# Shaping a nanobody against FK506-binding protein 1A

Target, FK506-binding protein 1A: MGVTKELKSPGNGVDFPKKGDFVTIHYTGRLTDGSKFDSSVDRNEPFQTQIGTGRVIKGWDEGVPQMSLGEKAVLTITPDYGYGARGFPPVIPGNSTLIFEVELLGINNKRA

Starting nanobody, numbered sequentially along its chain: QVQLQESGGGLVQPGSSLRLSCAASGFTFDLYYMHWVRQAPGKGPEWVSIISAKGGRTNYATSVKGRFSISRDNPSKTLYLQMNSLRPEDSAVYYCARAKHLVAALNELSGLDYRGQGTQVTVSS

In silico complex, binder last:
């Protein structure tokens, strides 16, 4: 329910983001039909954000803190932890489950 | 370094058309969704339209749907807004804006990375 994480490649197992930390992430987001809607990897531009503070969708705020530094994981995010019934047209339809491949590259000034 | 320059505004009568342009530089234009946002005097910003990075998917605010058309020319790094059947309530400064990362776009106005100086559109009899 909400967000689930599937481990793809382990991180260091000791450094996890805390609420308010700045994380540096590469991601690719897809809908359940496999279509890609956004990717920091395609832009070669890692994304940095403060985590746990409502600056990103809820599925990230709750899912990313479960990852350790250097981890690659798939986050599967239910609509209520994403864009809800409204979606974000024309990119995200209403009631979309979101599938993110995520790599945690950094926590504050620490890097994998 | 990211720059957006809007142009094409003016003073026109109701029912007229205008075509706004937004010249982009300092980033890989064809990898970003782009928006138009407008702001009337004394009001907060109002989202107008979005276009996908490749230009094939669009959406519009209800107030402009059917009258405005967003488009882009990726080789020239230019975003457009064709405004038809203009009304006095369309009077505003119009801004183009780059979408940042979608996970940070919690509404149509949030998650925008930068917007330019704007171009004034005034529709009056």
């Amino acid at each position: 329910m909400g967000v689930t994480k599937e481990l793809k490649s382990p991180g260091n197992g000791v450094d996890f983001p805390k609420k308010g930390d700045f994380v540096t992430i590469h991601y690719t987001g897809r809908l359940t039909d496999g279509s890609k809607f956004d990717s920091s990897v395609d832009r070669n531009e890692p994304f940095q954000t403060q985590i746990g503070t409502g600056r990103v969708i809820k599925g990230w705020d709750e899912g990313v803190p479960q990852m350790s530094l250097g981890e690659k994981a798939v986050l599967t995010i239910t609509p209520d932890y994403g864009y809800g019934a409204r979606g974000f047209p024309p990119v995200i339809p209403g009631n979309s489950t979101l599938i993110f491949e995520v790599e945690l590259l950094g926590i504050n000034n620490k890097r994998a | 370094q990211v720059q957006l320059q809007e142009s094409g505004g003016g003073l026109v009568q109701p029912g007229s058309s205008l075509r706004l342009s937004c010249a982009a530089s300092g980033f890989t234009f064809d990898l970003y969704y782009m928006h138009w946002v407008r702001q009337a005097p004394g009001k907060g910003p109002e989202w107008v339209s979005i276009i996908s990075a490749k230009g094939g998917r669009t959406n519009y605010a209800t107030s402009v749907k059917g009258r405005f058309s967003i488009s882009r020319d990726n080789p020239s790094k230019t975003l457009y807004l064709q405004m038809n059947s203009l009304r006095p309530e369309d009077s505003a400064v119009y801004y183009c804006a780059r979408a940042k990362h979608l996970v940070a776009a919690l509404n149509e106005l949030s998650g925008l990375d930068y917007r330019g100086q704007g171009t004034q559109v005034t529709v009056s009899s």

All structures and binding effects described here are computed predictions rather than measurements.

## The CDR loops and their hydrophobic contacts

What happens when the binder changes tyrosine 32 to phenylalanine, arginine 57 to serine and valine 103 to leucine? Tyr32 touches target Arg43 and Glu45, Arg57 holds target Pro90, and Val103 nestles among target Phe47, Ile57, Trp60 and Phe100. This mutant is expected to reduce affinity sharply, so the start remains the working design. No reliable binding pose emerges. Lost hydrogen bonds at 32 and 57 or crowding at 103 could each contribute.

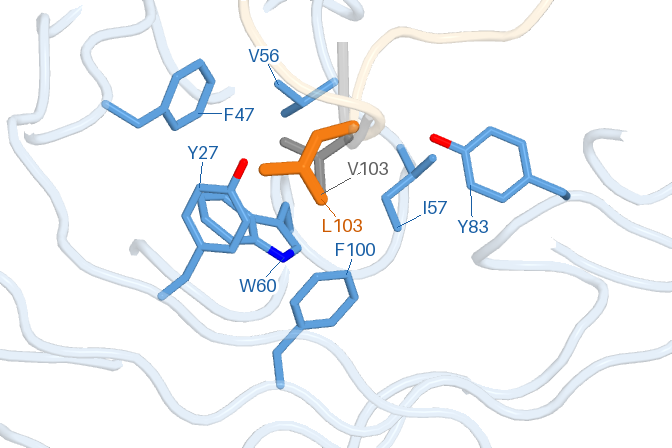
Binder valine 103 to leucine near target Phe47, Ile57 and Trp60, with the old side chain gray, the new one orange and target residues blue. Here and below, any dashes link polar atoms that lie close in one sampled model; only those that persist from model to model count as bonds in the text.

How does the binder take isoleucine 50 to aspartate, asparagine 59 to proline and leucine 106 to aspartate? Ile50 rests on target Pro90, Asn59 on Pro89 and Pro90, and Leu106 on Arg55, Val56 and Ile57. A large loss of affinity is expected. The mutant cannot be placed with confidence, perhaps because charges replace hydrophobic contacts or proline distorts the backbone.

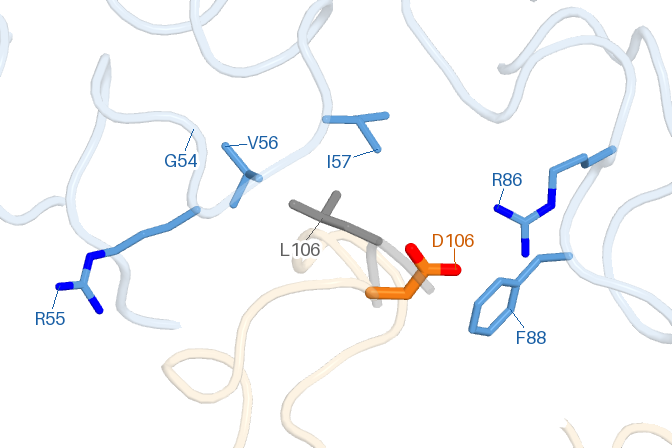
Binder leucine 106 to aspartate, beside target Arg55, Val56 and Ile57.

What about leucine 106 to tyrosine alone, against that same target stretch? This mutation is expected to reduce affinity. Tyr106 only grazes target Gly54 and Arg86, while binder Ala105 shifts from target Phe88 to Arg55 and Val56. The larger ring probably fits poorly in leucine's place, rearranging the loop.

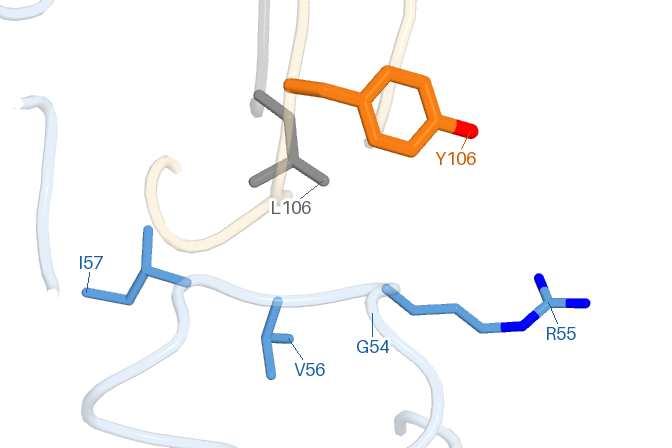
Binder leucine 106 to tyrosine, with target Gly54 through Ile57.

What does isoleucine 50 to tryptophan do where the binder meets target Pro90? Expected affinity falls steeply. The complex has no dependable pose, so new contacts are unknown, but the bulky indole may need more room than this target loop allows.

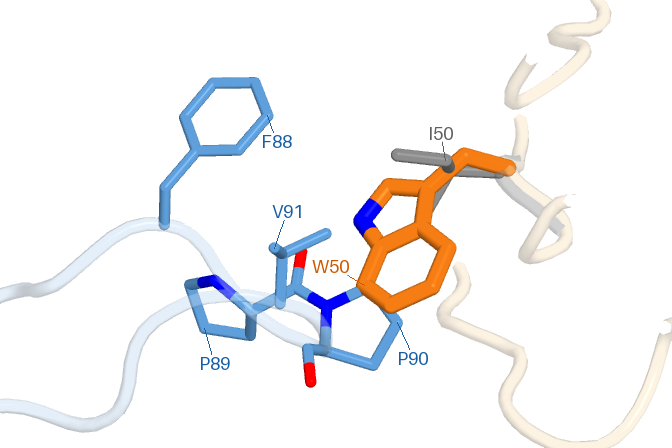
Binder isoleucine 50 to tryptophan, overlaid on the working design's pose near target Phe88 through Val91.

How do valine 103 to leucine and asparagine 107 to isoleucine fare together? Binder Val103 occupies the aromatic pocket around target Trp60, while Asn107 just brushes target Phe88. The pair is expected to reduce affinity greatly, and its placement is uncertain. Both mutants carrying Leu103 behave this way, suggesting a pocket too tight for an extra carbon, though neither isolates that mutation.

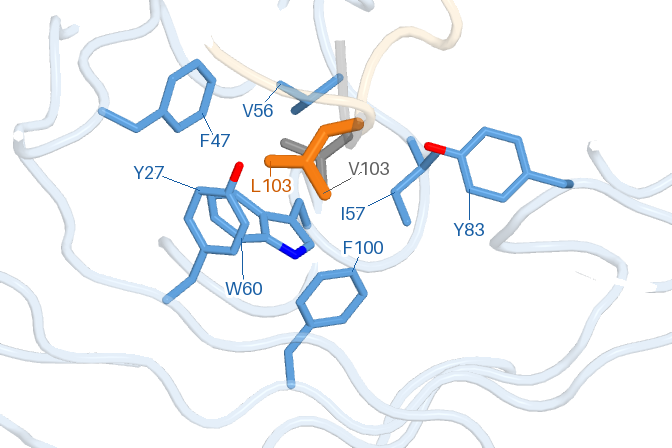
Binder valine 103 to leucine, among target Phe47, Ile57, Trp60 and Phe100.

## CDR3 and the CDR2 flank

What follows from glycine 55 to glutamate with leucine 102 to isoleucine? Binder Gly55 has no lasting target contact, whereas Leu102 lies against target Phe37, Asp38, Phe88, Val91 and Ile92. This mutant is expected to enhance affinity and becomes the working design. Ile102 gives up Ile92 but keeps the backbone hydrogen bonds to target Asp38 and Tyr83, and Glu55 finds no steady partner. Branching close to the backbone may suit position 102, but either mutation could be responsible.

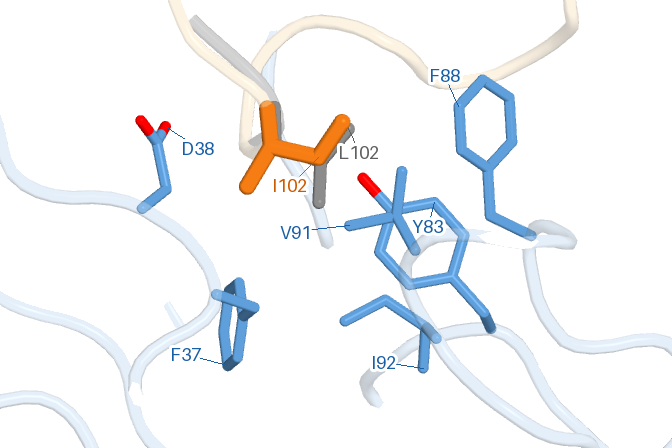
Binder leucine 102 to isoleucine, with target Phe37, Asp38, Tyr83 and Val91.

Does arginine 98 to serine matter, when binder Arg98 only skims target Glu45? It is expected to reduce affinity severely. Ser98 makes no persistent target contact, yet so small a change hardly explains the loss. Arginine may support the base of CDR3 or offer a favorable charge near Glu45.

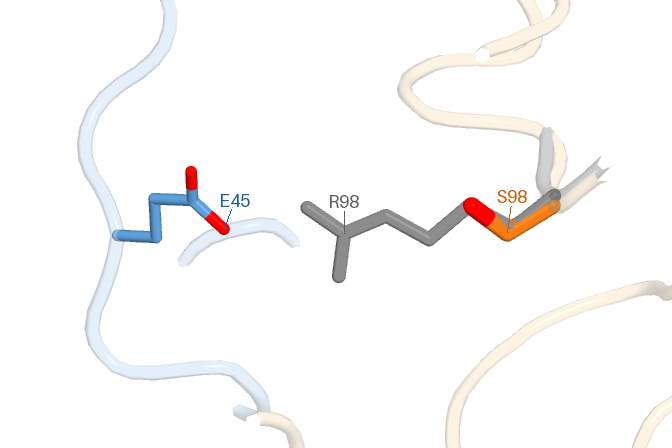
Binder arginine 98 to serine, near target Glu45.

And serine 52 to threonine, at a binder position with no regular target partner? Affinity is expected to rise, and Thr52 joins the working design. It lightly touches target Pro90 and Val91, while binder Ile102 loses its contact with target Phe88. The added methyl group may fill a small gap or steady CDR2.

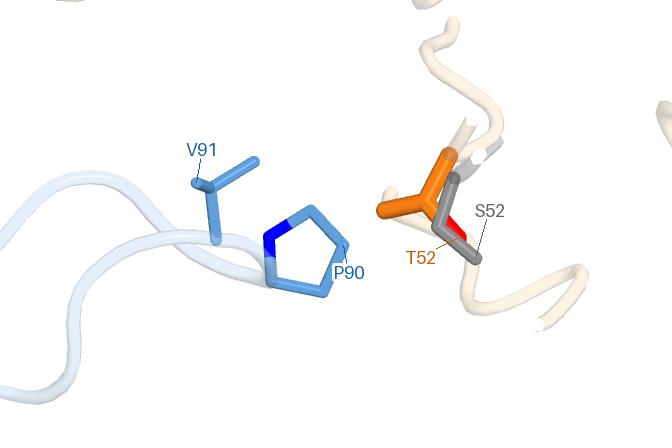
Binder serine 52 to threonine, beside target Pro90 and Val91.

## The rim of the interface

What comes of combining alanine 53 to glycine, alanine 104 to glycine and asparagine 107 to aspartate? Binder Ala53 has no stable contact, Ala104 grazes target Phe47, Arg55 and Val56, and Asn107 brushes target Phe88. The combination is expected to reduce affinity. Those light contacts persist and binder Ile102 regains Phe88, so the contacts leave the loss unexplained. Extra flexibility or the new charge may be the cost.

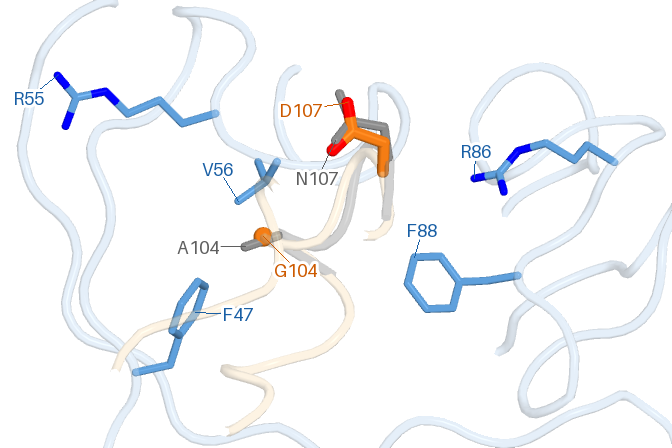
Binder alanine 104 to glycine and asparagine 107 to aspartate, with target Phe47, Arg55, Val56 and Phe88.

What is the effect of tyrosine 33 to asparagine? Binder Tyr33 leans on target Val91 and hydrogen-bonds to the backbone of target Phe37. Expected affinity is essentially unchanged, and the working design keeps tyrosine. Asn33 scarcely reaches Val91, but binder Ile102 recovers target Phe88, which may compensate.

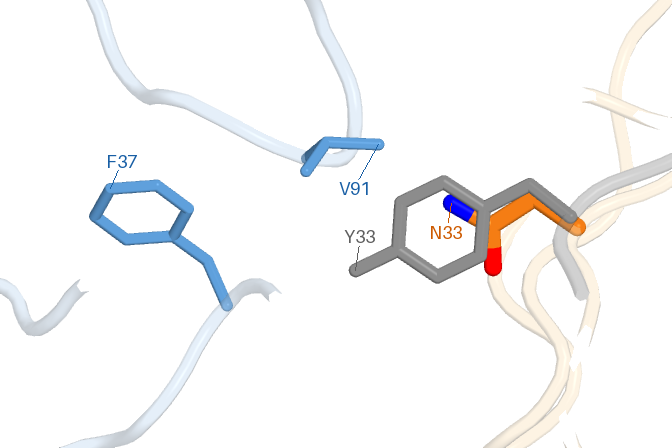
Binder tyrosine 33 to asparagine, near target Phe37 and Val91.

How does alanine 53 to glycine behave alone, given that this binder alanine lacks a steady contact? It is expected to leave affinity about the same and is not carried forward. Gly53 finds no partner either. The earlier triple mutant's loss therefore probably involves position 104, position 107 or the combination.

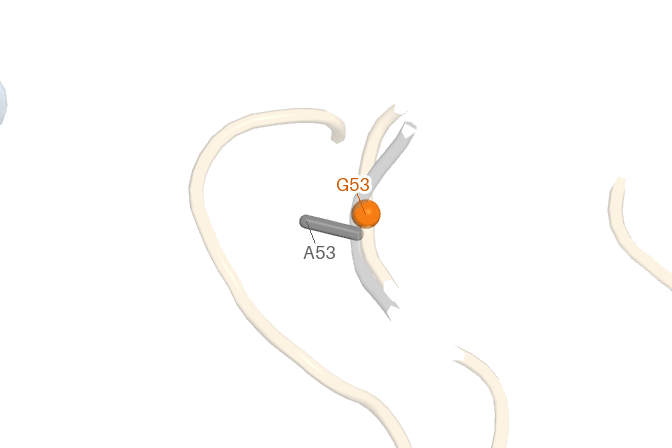
Binder alanine 53 to glycine, with no target residue close enough to draw.

What if the binder changes leucine 31 to glutamate, where it rests against target Arg43? The mutation is expected to reduce affinity. Glu31 still lies along Arg43 but brings its negative charge close to target Asp42. Repulsion from that neighbor probably outweighs any attraction to the arginine.

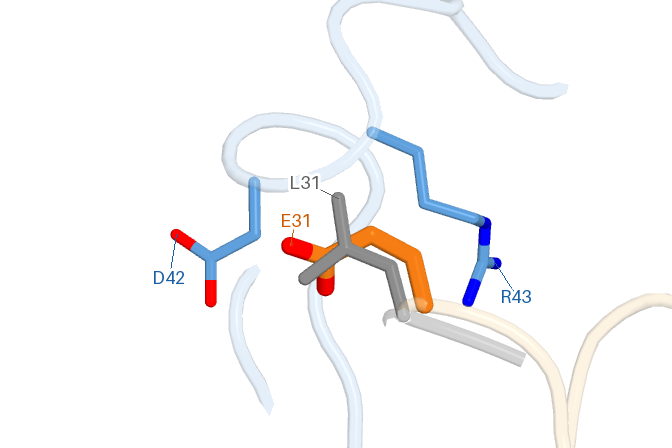
Binder leucine 31 to glutamate, beside target Asp42 and Arg43.

## The central pocket and its walls

Where do arginine 57 to lysine, isoleucine 102 to leucine and alanine 104 to glycine lead? Binder Arg57 hydrogen-bonds to the backbone of target Pro90, Ile102 contacts target Phe37, Asp38, Tyr83 and Val91, and Ala104 skims target Phe47, Arg55 and Val56. Lower affinity is expected. Lys57 touches Pro90 without the hydrogen bond, Leu102 trades packing against Tyr83 and Val91 for Phe88 and Ile92, and Gly104 loses Phe47. Any of these shifts could contribute.

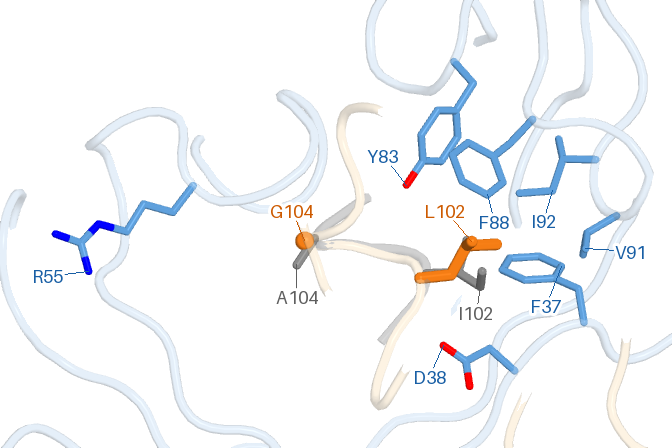
Binder isoleucine 102 to leucine and alanine 104 to glycine, with target Phe37, Arg55, Tyr83 and Phe88.

What results from tyrosine 33 to asparagine, isoleucine 102 to valine and alanine 105 to glutamine? Binder Tyr33 and Ile102 both meet target Phe37 and Val91, while Ala105 sits against target Phe88 and bonds through its backbone to target Tyr83. This mutant is expected to enhance affinity, and all three mutations enter the working design. Val102 and Gln105 keep their predecessors' contacts, Asn33 only brushes Val91, and binder Asn59 leaves target Pro89. Since Asn33 alone is neutral, the gain plausibly involves 102 or 105, though the contacts do not show how.

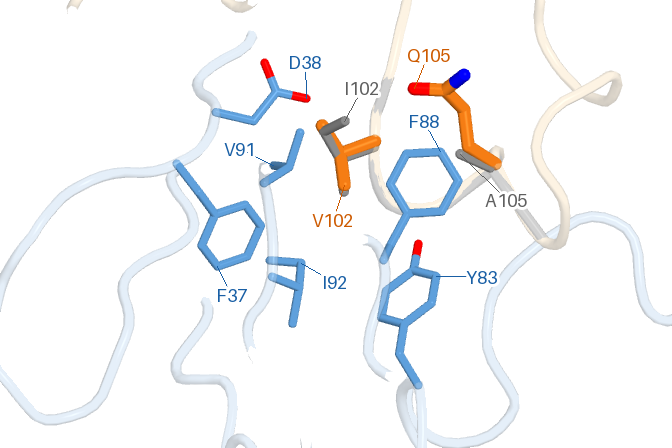
Binder isoleucine 102 to valine and alanine 105 to glutamine, among target Phe37, Asp38, Tyr83 and Phe88.

How does histidine 101 to leucine play out? Binder His101 hydrogen-bonds to target Tyr27 and Arg43 and presses against Tyr27 and Phe47. The mutation is expected to reduce affinity dramatically. Leu101 touches all of these and target Asp38, but the hydrogen bonds vanish, as does the one from the binder's Lys100 backbone to Arg43. Added hydrophobic contact apparently cannot replace this polar network.

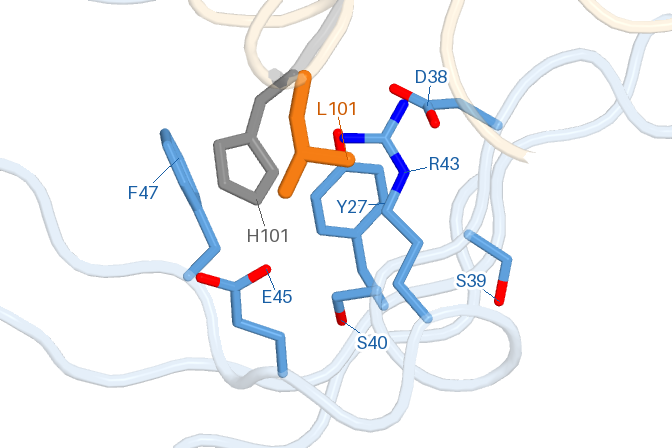
Binder histidine 101 to leucine, with target Tyr27, Asp38, Arg43 and Phe47.

What about histidine 101 to tryptophan together with leucine 106 to isoleucine? Binder His101 bridges target Tyr27 and Arg43, and Leu106 covers target Arg55, Val56 and Ile57. Affinity is expected to drop. Trp101 spreads onto target Ser40, Glu45 and Pro46 but lacks histidine's hydrogen bonds, and Ile106 loses Arg55. Target Glu45 exchanges its hydrogen bond with binder Tyr32 for a salt bridge with binder Lys100. The missing bonds at 101 may again matter, although the two mutations cannot be separated.

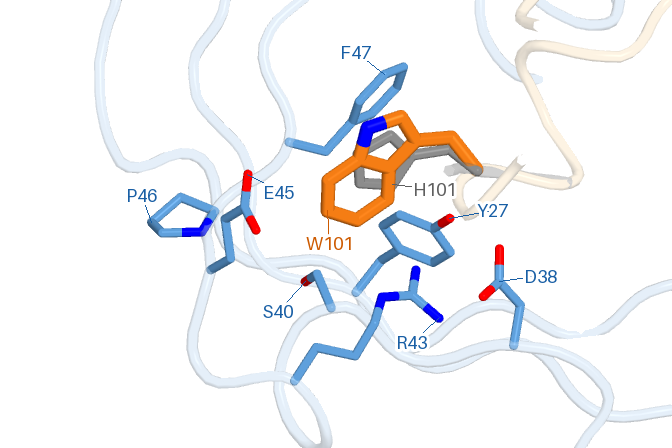
Binder histidine 101 to tryptophan, near target Tyr27, Arg43, Glu45 and Phe47.

What do tyrosine 32 to asparagine and leucine 106 to histidine bring? Binder Tyr32 lies against target Arg43 and hydrogen-bonds to Glu45, while Leu106 spans target Arg55 through Ile57. This pair is expected to reduce affinity. Asn32 hardly reaches Arg43, and binder Arg98 forms a salt bridge with Glu45. His106 hydrogen-bonds to the backbones of target Gly54 and Val56, and through its own backbone to Arg86, but packs only against Val56. The new polar contacts seem not to repay what the two positions lose.

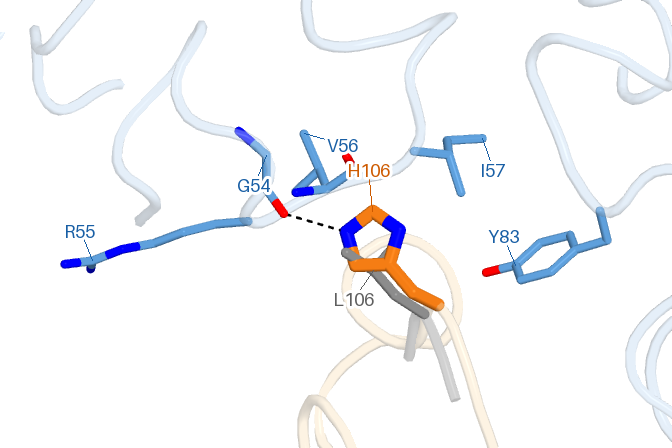
Binder leucine 106 to histidine, beside target Gly54, Arg55, Val56 and Ile57.

## What the target wants from a binder

The best design overall carries tyrosine 33 to asparagine, serine 52 to threonine, glycine 55 to glutamate, leucine 102 to valine and alanine 105 to glutamine. Together they are expected to enhance affinity greatly over the start, and the interface is predicted with confidence.

Final nanobody: QVQLQESGGGLVQPGSSLRLSCAASGFTFDLYNMHWVRQAPGKGPEWVSIITAKEGRTNYATSVKGRFSISRDNPSKTLYLQMNSLRPEDSAVYYCARAKHVVAQLNELSGLDYRGQGTQVTVSS

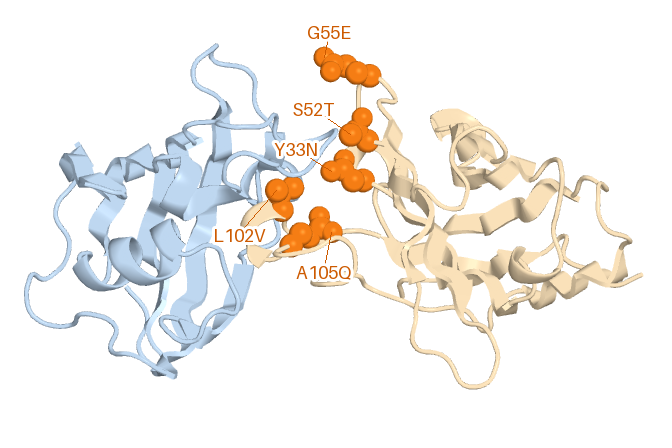
The whole final complex, with the target pale blue, the binder pale orange and side chains that differ from the start as orange spheres.

The predictions favor an interface carried by the binder's CDR3. His101 supplies hydrogen bonds to target Tyr27 and Arg43. At 102, the favored designs set a compact, beta-branched residue against target Phe37, Asp38, Tyr83 and Val91. Val103 fills the aromatic pocket and pairs its backbone with that of target Ile57, Gln105 rests on target Phe88, and Leu106 gives aliphatic cover to target Arg55 through Ile57.

Around this core, the favored binders keep Leu31 and Tyr32 against target Arg43, place Ile50, Thr52 and Arg57 by target Pro90, and retain Arg98 despite its slight contact. The predictions argue against negative charge near target Asp42, bulky rings at binder positions 50 and 106, and trading the hydrogen bonds of His101 for more packing. Less certainly, since the evidence comes from combined mutations, they also disfavor enlarging Val103 or putting glycine at 104.